# A nanobody against a TIGR03067 domain-containing protein

Our starting design was a nanobody with no well-defined way of sitting on its target, a TIGR03067 domain-containing protein. Every structure and effect we will discuss came from computation, and none was measured in the laboratory.

The target sequence: MKRIAGILALFALSTFAMLADDLAQLEGKWSAKKTSPEGKSYTQVIEIKKDKFKFRIVGANDEVALYAEGTVKVETSGPFNVVKFTDIKAGASESDTQSIGDDRASIYMLGEGTWTVASNMDKERRNYKPSLDLYTKSAK

The starting nanobody: EVQLVESGGGLVQAGGSLRLFCAASGFTVSDYSIAWLRQAPGKRREWVALINHDGTTNYADSVKDRFTISRDNAKNTVSLQMNSLKPEDTAIYFCARIRFLSPPLWGQGTQVTVSS

Backbone model:
Amino acid sequence: MKRIAGILALFALSTFAMLADDLAQLEGKWSAKKTSPEGKSYTQVIEIKKDKFKFRIVGANDEVALYAEGTVKVETSGPFNVVKFTDIKAGASESDTQSIGDDRASIYMLGEGTWTVASNMDKERRNYKPSLDLYTKSAK
Amino acid sequence: EVQLVESGGGLVQAGGSLRLFCAASGFTVSDYSIAWLRQAPGKRREWVALINHDGTTNYADSVKDRFTISRDNAKNTVSLQMNSLKPEDTAIYFCARIRFLSPPLWGQGTQVTVSS
Repeated sequence: MKRIAGILALFALSTFAMLADDLAQLEGKWSAKKTSPEGKSYTQVIEIKKDKFKFRIVGANDEVALYAEGTVKVETSGPFNVVKFTDIKAGASESDTQSIGDDRASIYMLGEGTWTVASNMDKERRNYKPSLDLYTKSAK
Repeated sequence: EVQLVESGGGLVQAGGSLRLFCAASGFTVSDYSIAWLRQAPGKRREWVALINHDGTTNYADSVKDRFTISRDNAKNTVSLQMNSLKPEDTAIYFCARIRFLSPPLWGQGTQVTVSS
């Protein structure tokens, strides 16, 4: 009886600690390779440091098609892990940004060196198809 | 399908005006941020003007007070009124649909040439 209770308590603490550490595990640089509907390859790159993110869409020639930055937070909602992006500015480069009013919340799963993000579940973005971004953590 | 088509470019003398149009099909412009960008020969693309879905607008310092971005929801278009044009405004002008976590959707561009 004592061992069963201790195992349940350790499991609960371990699960709780893992969720509390998610933003720390997300620190670093992540990339997801994607293909546009027109068949062109591109890479989504997101760098997270504390509660800030920097995001780039990079084409085949290393051309940056979009730069964005803002605030990132993680939370739970029922059985789901949620990442929120707020205070978003976008532009051609880090020195050339404007606020775009494009806040969003996405559902995610975080593994060892992998981050899977399901997006466009936001009801204010009508007619958006749900999408799945398969990020892998970059070596420094 | 889903596309943006620019029009209204041309040749104009310095001090003149032009109005560019960006016609959207396959989506509603008021659901997105729509930007005008330009690229001069040998230069990087630069942001010129932006209109957000809530109607707020932003401008590059180099065009502030000379250019005005606006949206016509009935025609599903975004336009750029360009006044007091200078030779350094010479560029290919693009409209783009901007959305976080997605590549921009680009139009094909329209040439603006400002002669002295």

Residues were numbered sequentially along each chain, not by an antibody scheme. Each mutant was made from, and compared with, the best design so far, which we will call the template.

## The CDR3 and CDR2 loops

We began in the binder's CDR3 with P104F, exchanging a rigid proline for a large aromatic residue. Without a reliable pose, the proline had no known partners. The substitution was computed to be unfavorable. The mutant's placement was also uncertain, so contacts offered no explanation.

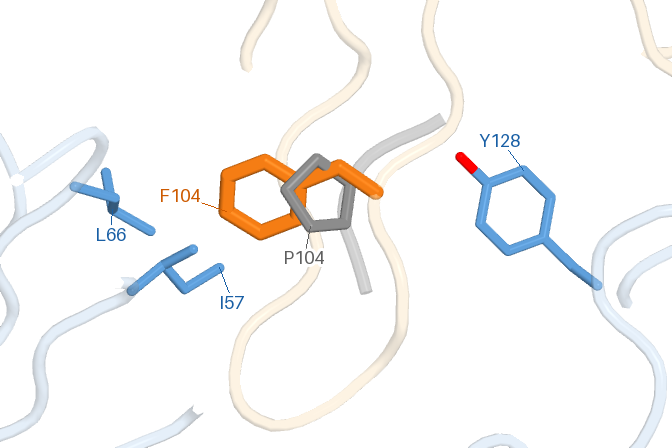
P104F near target I57, L66 and Y128, with the old binder laid onto the new pose, the old side chain gray, the new one orange and target residues blue. These views use one predicted model apiece and draw its polar contacts as dashes; the text goes by what most predictions agree on, which may be fewer bonds.

Next, I98V/F100Y shortened one CDR3 side chain and added a hydroxyl to another, neither with established contacts. The pair was predicted to impair binding, and the nanobody still found no definite site.

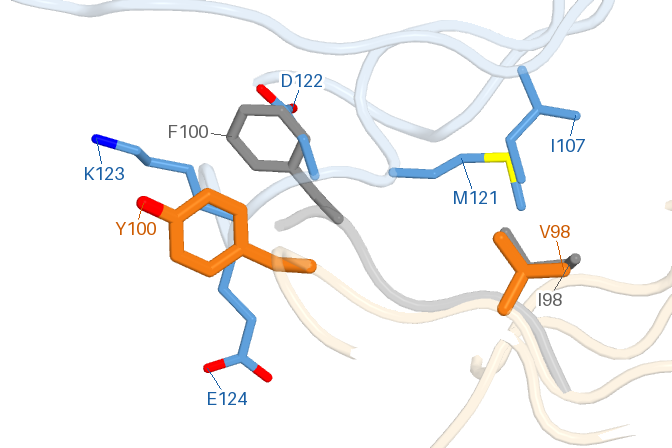
I98V/F100Y near target I107, M121, D122, K123 and E124, with the old binder laid onto the new pose.

N52S/Y59H/F100D combined smaller side chains in CDR2 with an acid in place of the CDR3 phenylalanine, again at positions without known partners. It was computed to be unfavorable. No trustworthy pose emerged, and we could not separate the three effects.

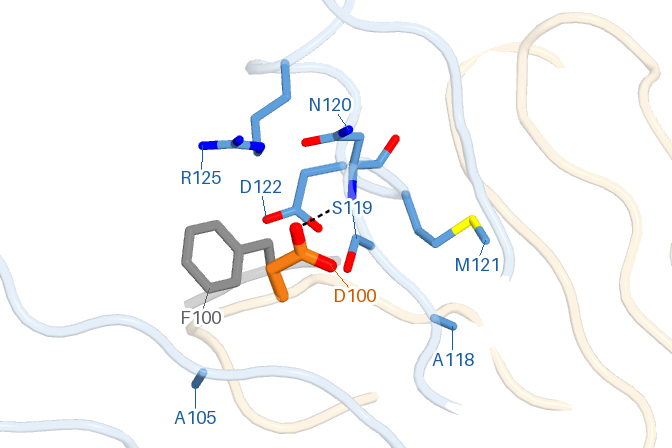
F100D near target A105, S119, M121 and R125, with the old binder laid onto the new pose.

N58V/L101Y made a CDR2 position hydrophobic and a CDR3 position aromatic. What the original residues touched was unknown. This mutant was predicted to impair binding, and its orientation was too uncertain to suggest why.

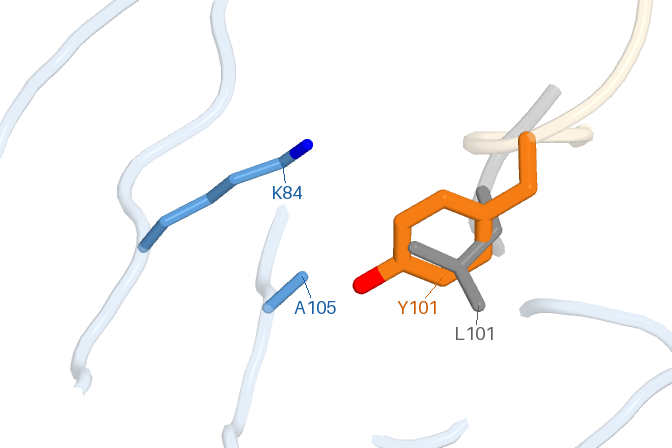
L101Y near target K84 and A105, with the old binder laid onto the new pose.

F100N changed only the CDR3 phenylalanine, still without assigned partners, to a small amide. The substitution was computed to be unfavorable. The pose remained unresolved, although the result suggested that the aromatic ring had some value.

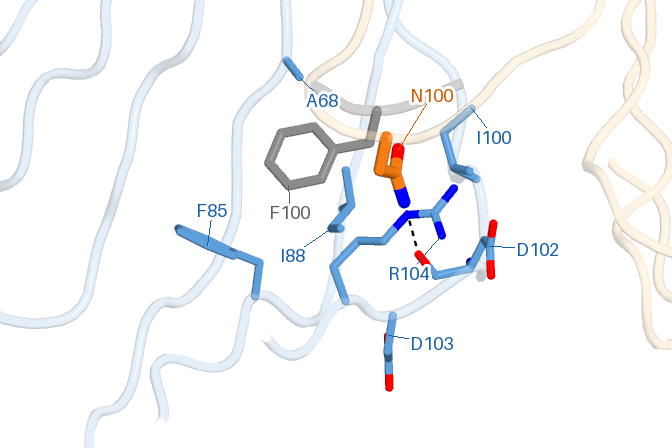
F100N among target A68, F85, I88, I100, D102 and R104.

H53K/R99E placed a positive charge in CDR2 and reversed a charge in CDR3, where neither old residue had defined contacts. It was predicted to improve binding greatly and became the template.

We now had a credible pose. Binder K53 formed a salt bridge with target D102, despite lying near the positive target R125. Binder E99 formed another with target R104 and rested against target Y128. Complementary charges probably helped to orient the nanobody, and the original binder R99 may have been repelled by target R104. Because the substitutions arrived together, the credit belonged to the pair.

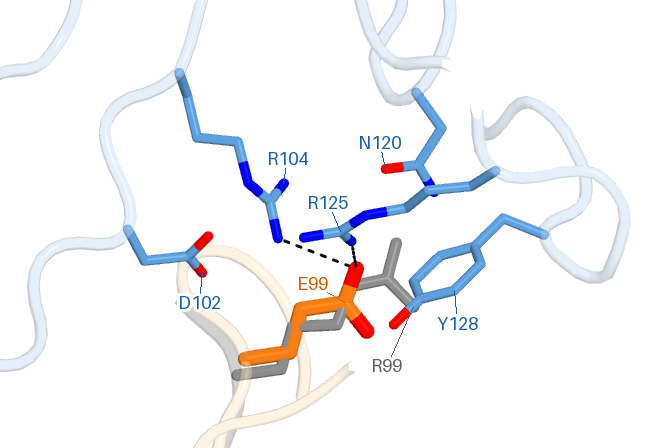
R99E with target D102, R104, N120, R125 and Y128.

## CDR1, CDR2 and the target's loops

In CDR1, T28D put an acid in place of a threonine that made no lasting contact with the target. The substitution was computed to be roughly neutral and was not kept. The aspartate found no steady partner either, which probably explained the indifference.

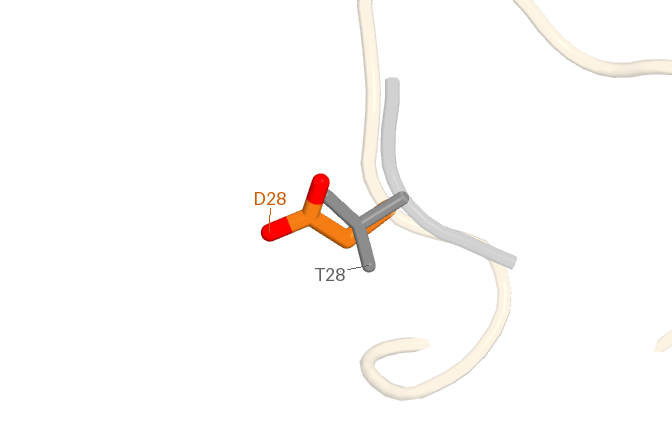
T28D, with no target residue close enough to be drawn.

N52R lengthened a CDR2 residue that hydrogen-bonded to the backbone of target S99 and lay against target I100. It was computed to be favorable, and the arginine joined the template.

Binder R52 kept both contacts, so the differences lay elsewhere. Binder N58 traded its packing against target Q98 and its bond to the target S99 backbone for a hydrogen bond to Q98, while binder I98 reached target I100. Binder E99 left target Y128 and approached the like charge of target D102. The gain may have come from this broader adjustment, but no single contact accounted for it.

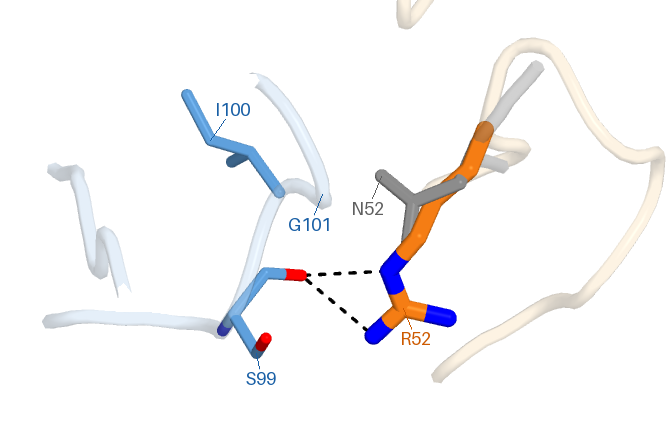
N52R beside target S99, I100 and G101.

D31S/Y32M/P104M altered two patches at once. In CDR1, D31 hydrogen-bonded to target N127 and, through its backbone, to target Y128, a ring that both it and binder Y32 leaned on. In CDR3, P104 covered target A65 and L66. The mutant was predicted to impair binding severely. It could no longer be placed reliably, perhaps because both patches were disturbed together.

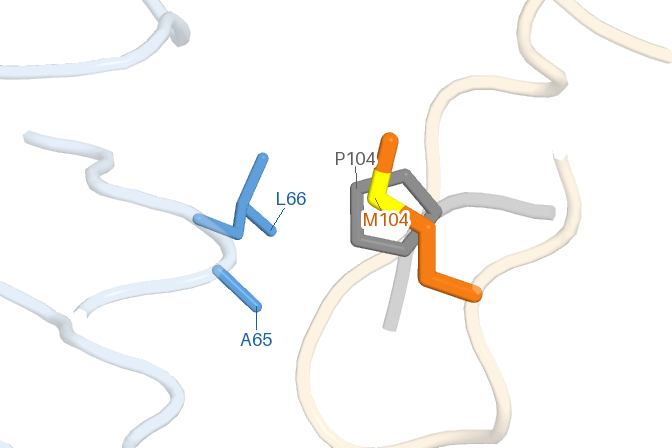
P104M beside target A65 and L66, with the mutant laid onto the earlier design's pose.

Y32I/P103F replaced the CDR1 tyrosine next to target Y128 and the CDR3 proline that sat on target Y42 and I57. It was computed to be strongly unfavorable. Both new residues retained those partners, and binder W47 and L101 gained contact with target D96 and F85, respectively. However, binder D31 lost its backbone bond to target Y128, and binder I98 left target I100. The new shapes may have been accommodated at the expense of the surrounding fit.

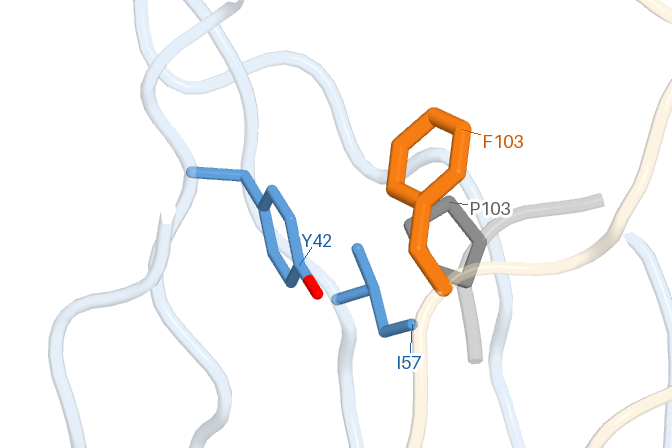
P103F against target Y42 and I57.

Y32H alone put a smaller, more polar ring where the binder's tyrosine met target Y128. It was predicted to impair binding. Yet the histidine kept that packing and added a hydrogen bond to the same residue, while framework W47 gained contacts with target A90 and D96. The contacts did not explain this loss.

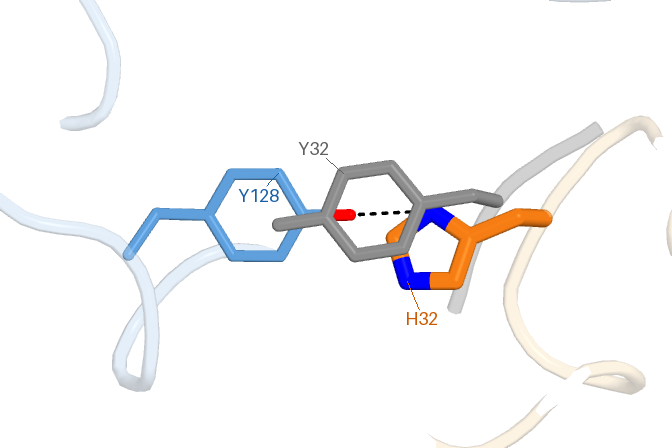
Y32H beside target Y128.

T28D/D31A/Y32H brought together two substitutions we have already met and the removal of a CDR1 acid. In the template, T28 had no steady partner, D31 engaged target N127 and Y128, and Y32 lay against target Y128. The combination was predicted to improve binding, and all three were carried forward.

Binder D28 now formed a salt bridge with target R126 and hydrogen bonds with target N127, though it was near the acidic target E124. Binder A31 touched target N127 and preserved the backbone bond to target Y128. Binder H32 bonded to the target N127 backbone, and binder K53 and E99 both gained contact with target Y128.

Plausibly, moving the acid from position 31 to 28 let CDR1 fit this loop better. T28D alone had been neutral on an earlier template, and Y32H alone unfavorable, so context seemed to matter. D31A was never tested by itself.

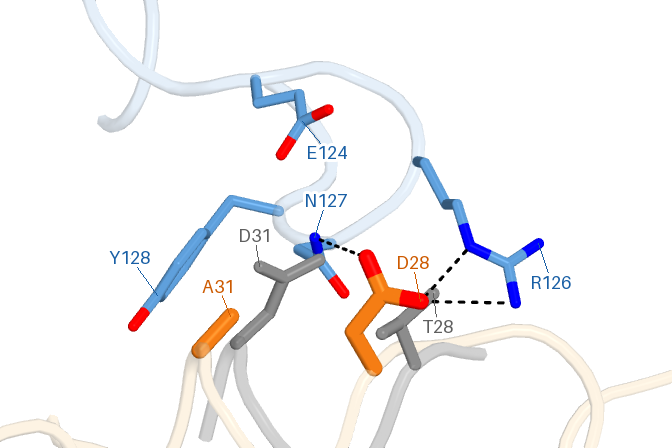
T28D and D31A with target E124, R126, N127 and Y128.

## CDR3 and the target's strands

F100T/S102G/P103F took us back to CDR3. Binder F100 nestled among target F53, F55, A68, F85 and I88, with its backbone bonded to target D102 and R104. Binder S102 only grazed target I57 and L66, and binder P103 sat on target Y42 and I57. The mutant was computed to be highly unfavorable.

The threonine reached only target I88 and R104. The glycine made glancing contacts, and the new phenylalanine added target S36 to the proline's partners. Emptying the hydrophobic pocket was a likely cost, although a more flexible loop or the bulk at position 103 could also have contributed.

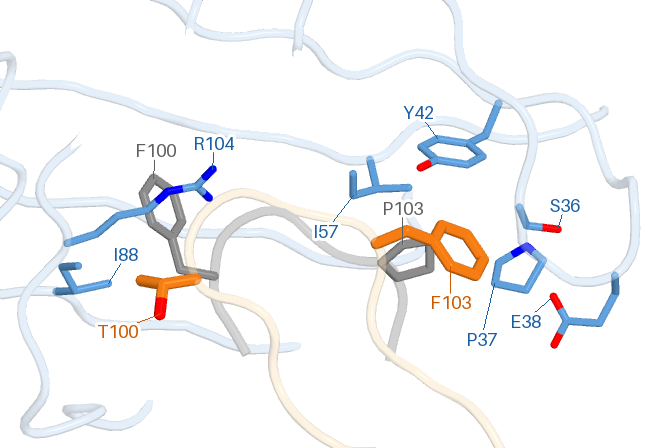
F100T and P103F with target S36, Y42, I57, I88 and R104.

F100I/P103V kept both binder positions hydrophobic, one in that pocket and the other over target Y42 and I57. It was predicted to impair binding. The pose shifted, and although the valine retained the proline's partners, the isoleucine lost target F53, F55, A68 and F85. Binder L101 picked up target F53 and F85, apparently without making up the difference. This suggested that the pocket preferred a large, flat ring to a branched aliphatic group.

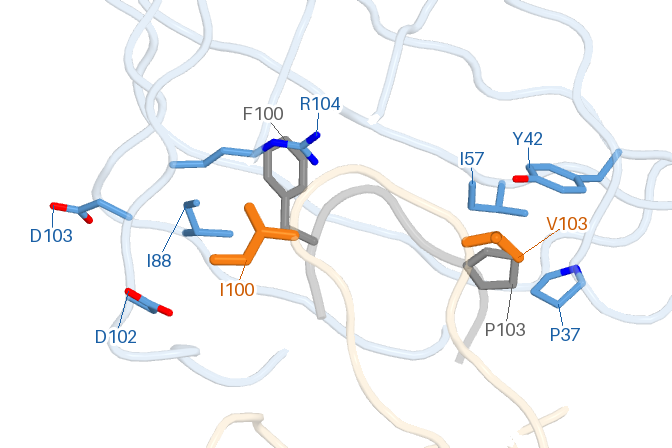
F100I/P103V with target Y42, I57, I88, D102 and R104.

F100T/P104V replaced the binder's pocket-filling ring along with the proline over target A65 and L66. It was computed to be very unfavorable, and no dependable pose remained. Losing aromatic packing and a backbone restraint together may have unseated CDR3.

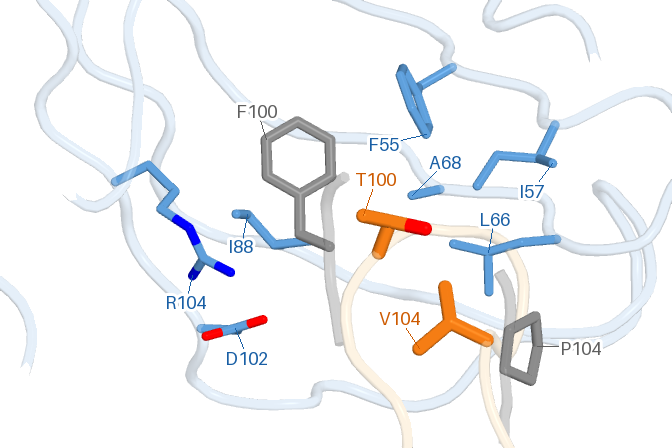
F100T/P104V near target F55, L66, A68, I88 and R104, with the mutant laid onto the earlier design's pose.

## The polar contacts across the CDRs

H32Y/R52V/K53H restored two starting residues and put a valine at position 52. Binder H32 and R52 had bonded to the backbones of target N127 and S99, respectively, while binder K53 paired with target D102 and bonded to target Y128. The mutant was predicted to impair binding sharply and had no clear placement. Removing positive charge from CDR2 was a plausible cause, though no substitution was isolated.

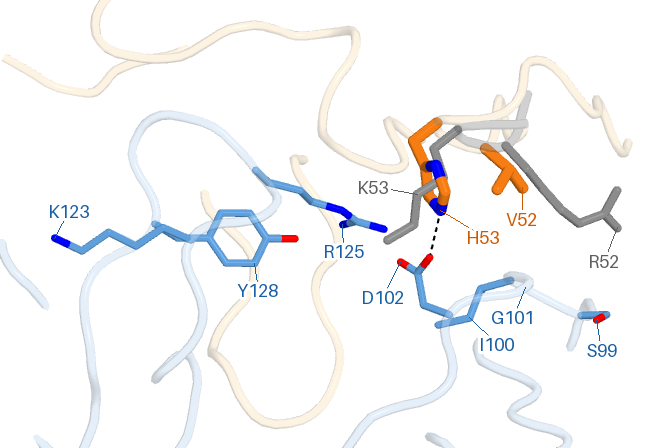
R52V and K53H with target S99, I100, D102, K123 and Y128.

D28N/E99S neutralized two binder acids, the first paired with target R126 and the second with target R104. This was computed to be strongly unfavorable, and the pose again became uncertain. Asparagine and serine could offer hydrogen bonds but no salt bridges, so at least one of these charge pairs probably helped hold the nanobody in place.

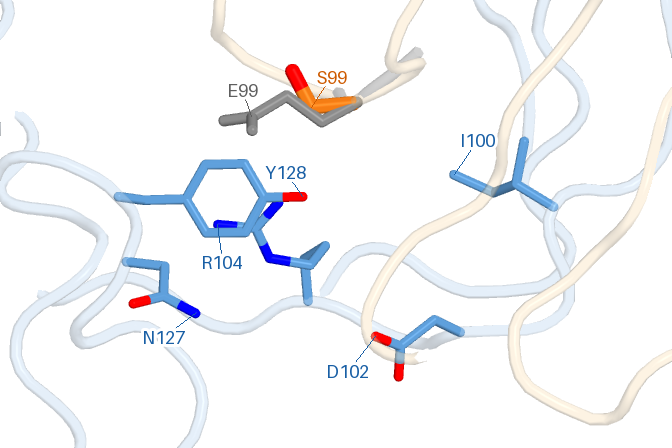
E99S with target I100, D102, R104, N127 and Y128.

## The interface as a whole

The best design carried T28D/D31A/Y32H/N52R/H53K/R99E. Together, these substitutions were predicted to improve binding greatly over the start, with a confidently modelled interface.

Its sequence was: EVQLVESGGGLVQAGGSLRLFCAASGFDVSAHSIAWLRQAPGKRREWVALIRKDGTTNYADSVKDRFTISRDNAKNTVSLQMNSLKPEDTAIYFCARIEFLSPPLWGQGTQVTVSS

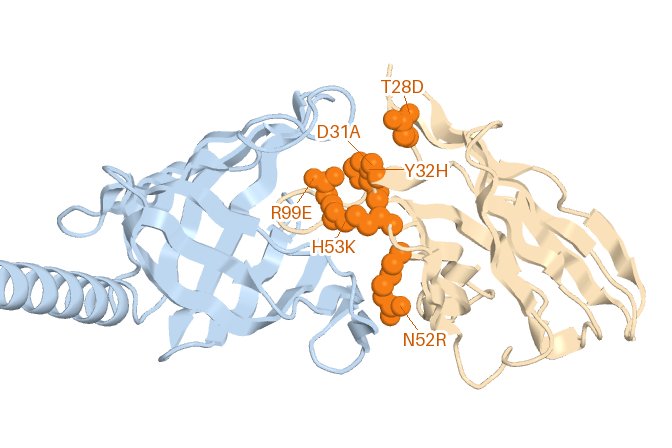
The whole final complex, with the target pale blue, the binder pale orange and side chains that differ from the start as orange spheres.

So what did this target want from a binder? On its strands, the predictions favored a hydrophobic CDR3, with phenylalanine at binder position 100 filling the pocket, L101 beside it, and prolines at 103 and 104 covering the neighboring surface. Around that core they favored complementary charges: binder K53 for target D102, binder E99 for target R104, and binder D28 for target R126. Along the target's loops, they favored binder R52 beside target S99 and I100, and a small A31 together with D28 and H32 in CDR1, facing target R126 through Y128.

The predictions argued against shrinking binder F100, replacing the CDR3 prolines or removing the paired charges, although most of that evidence came from combined substitutions. They also favored treating CDR1 as a unit, since a residue that was unhelpful alone could still belong to a better loop.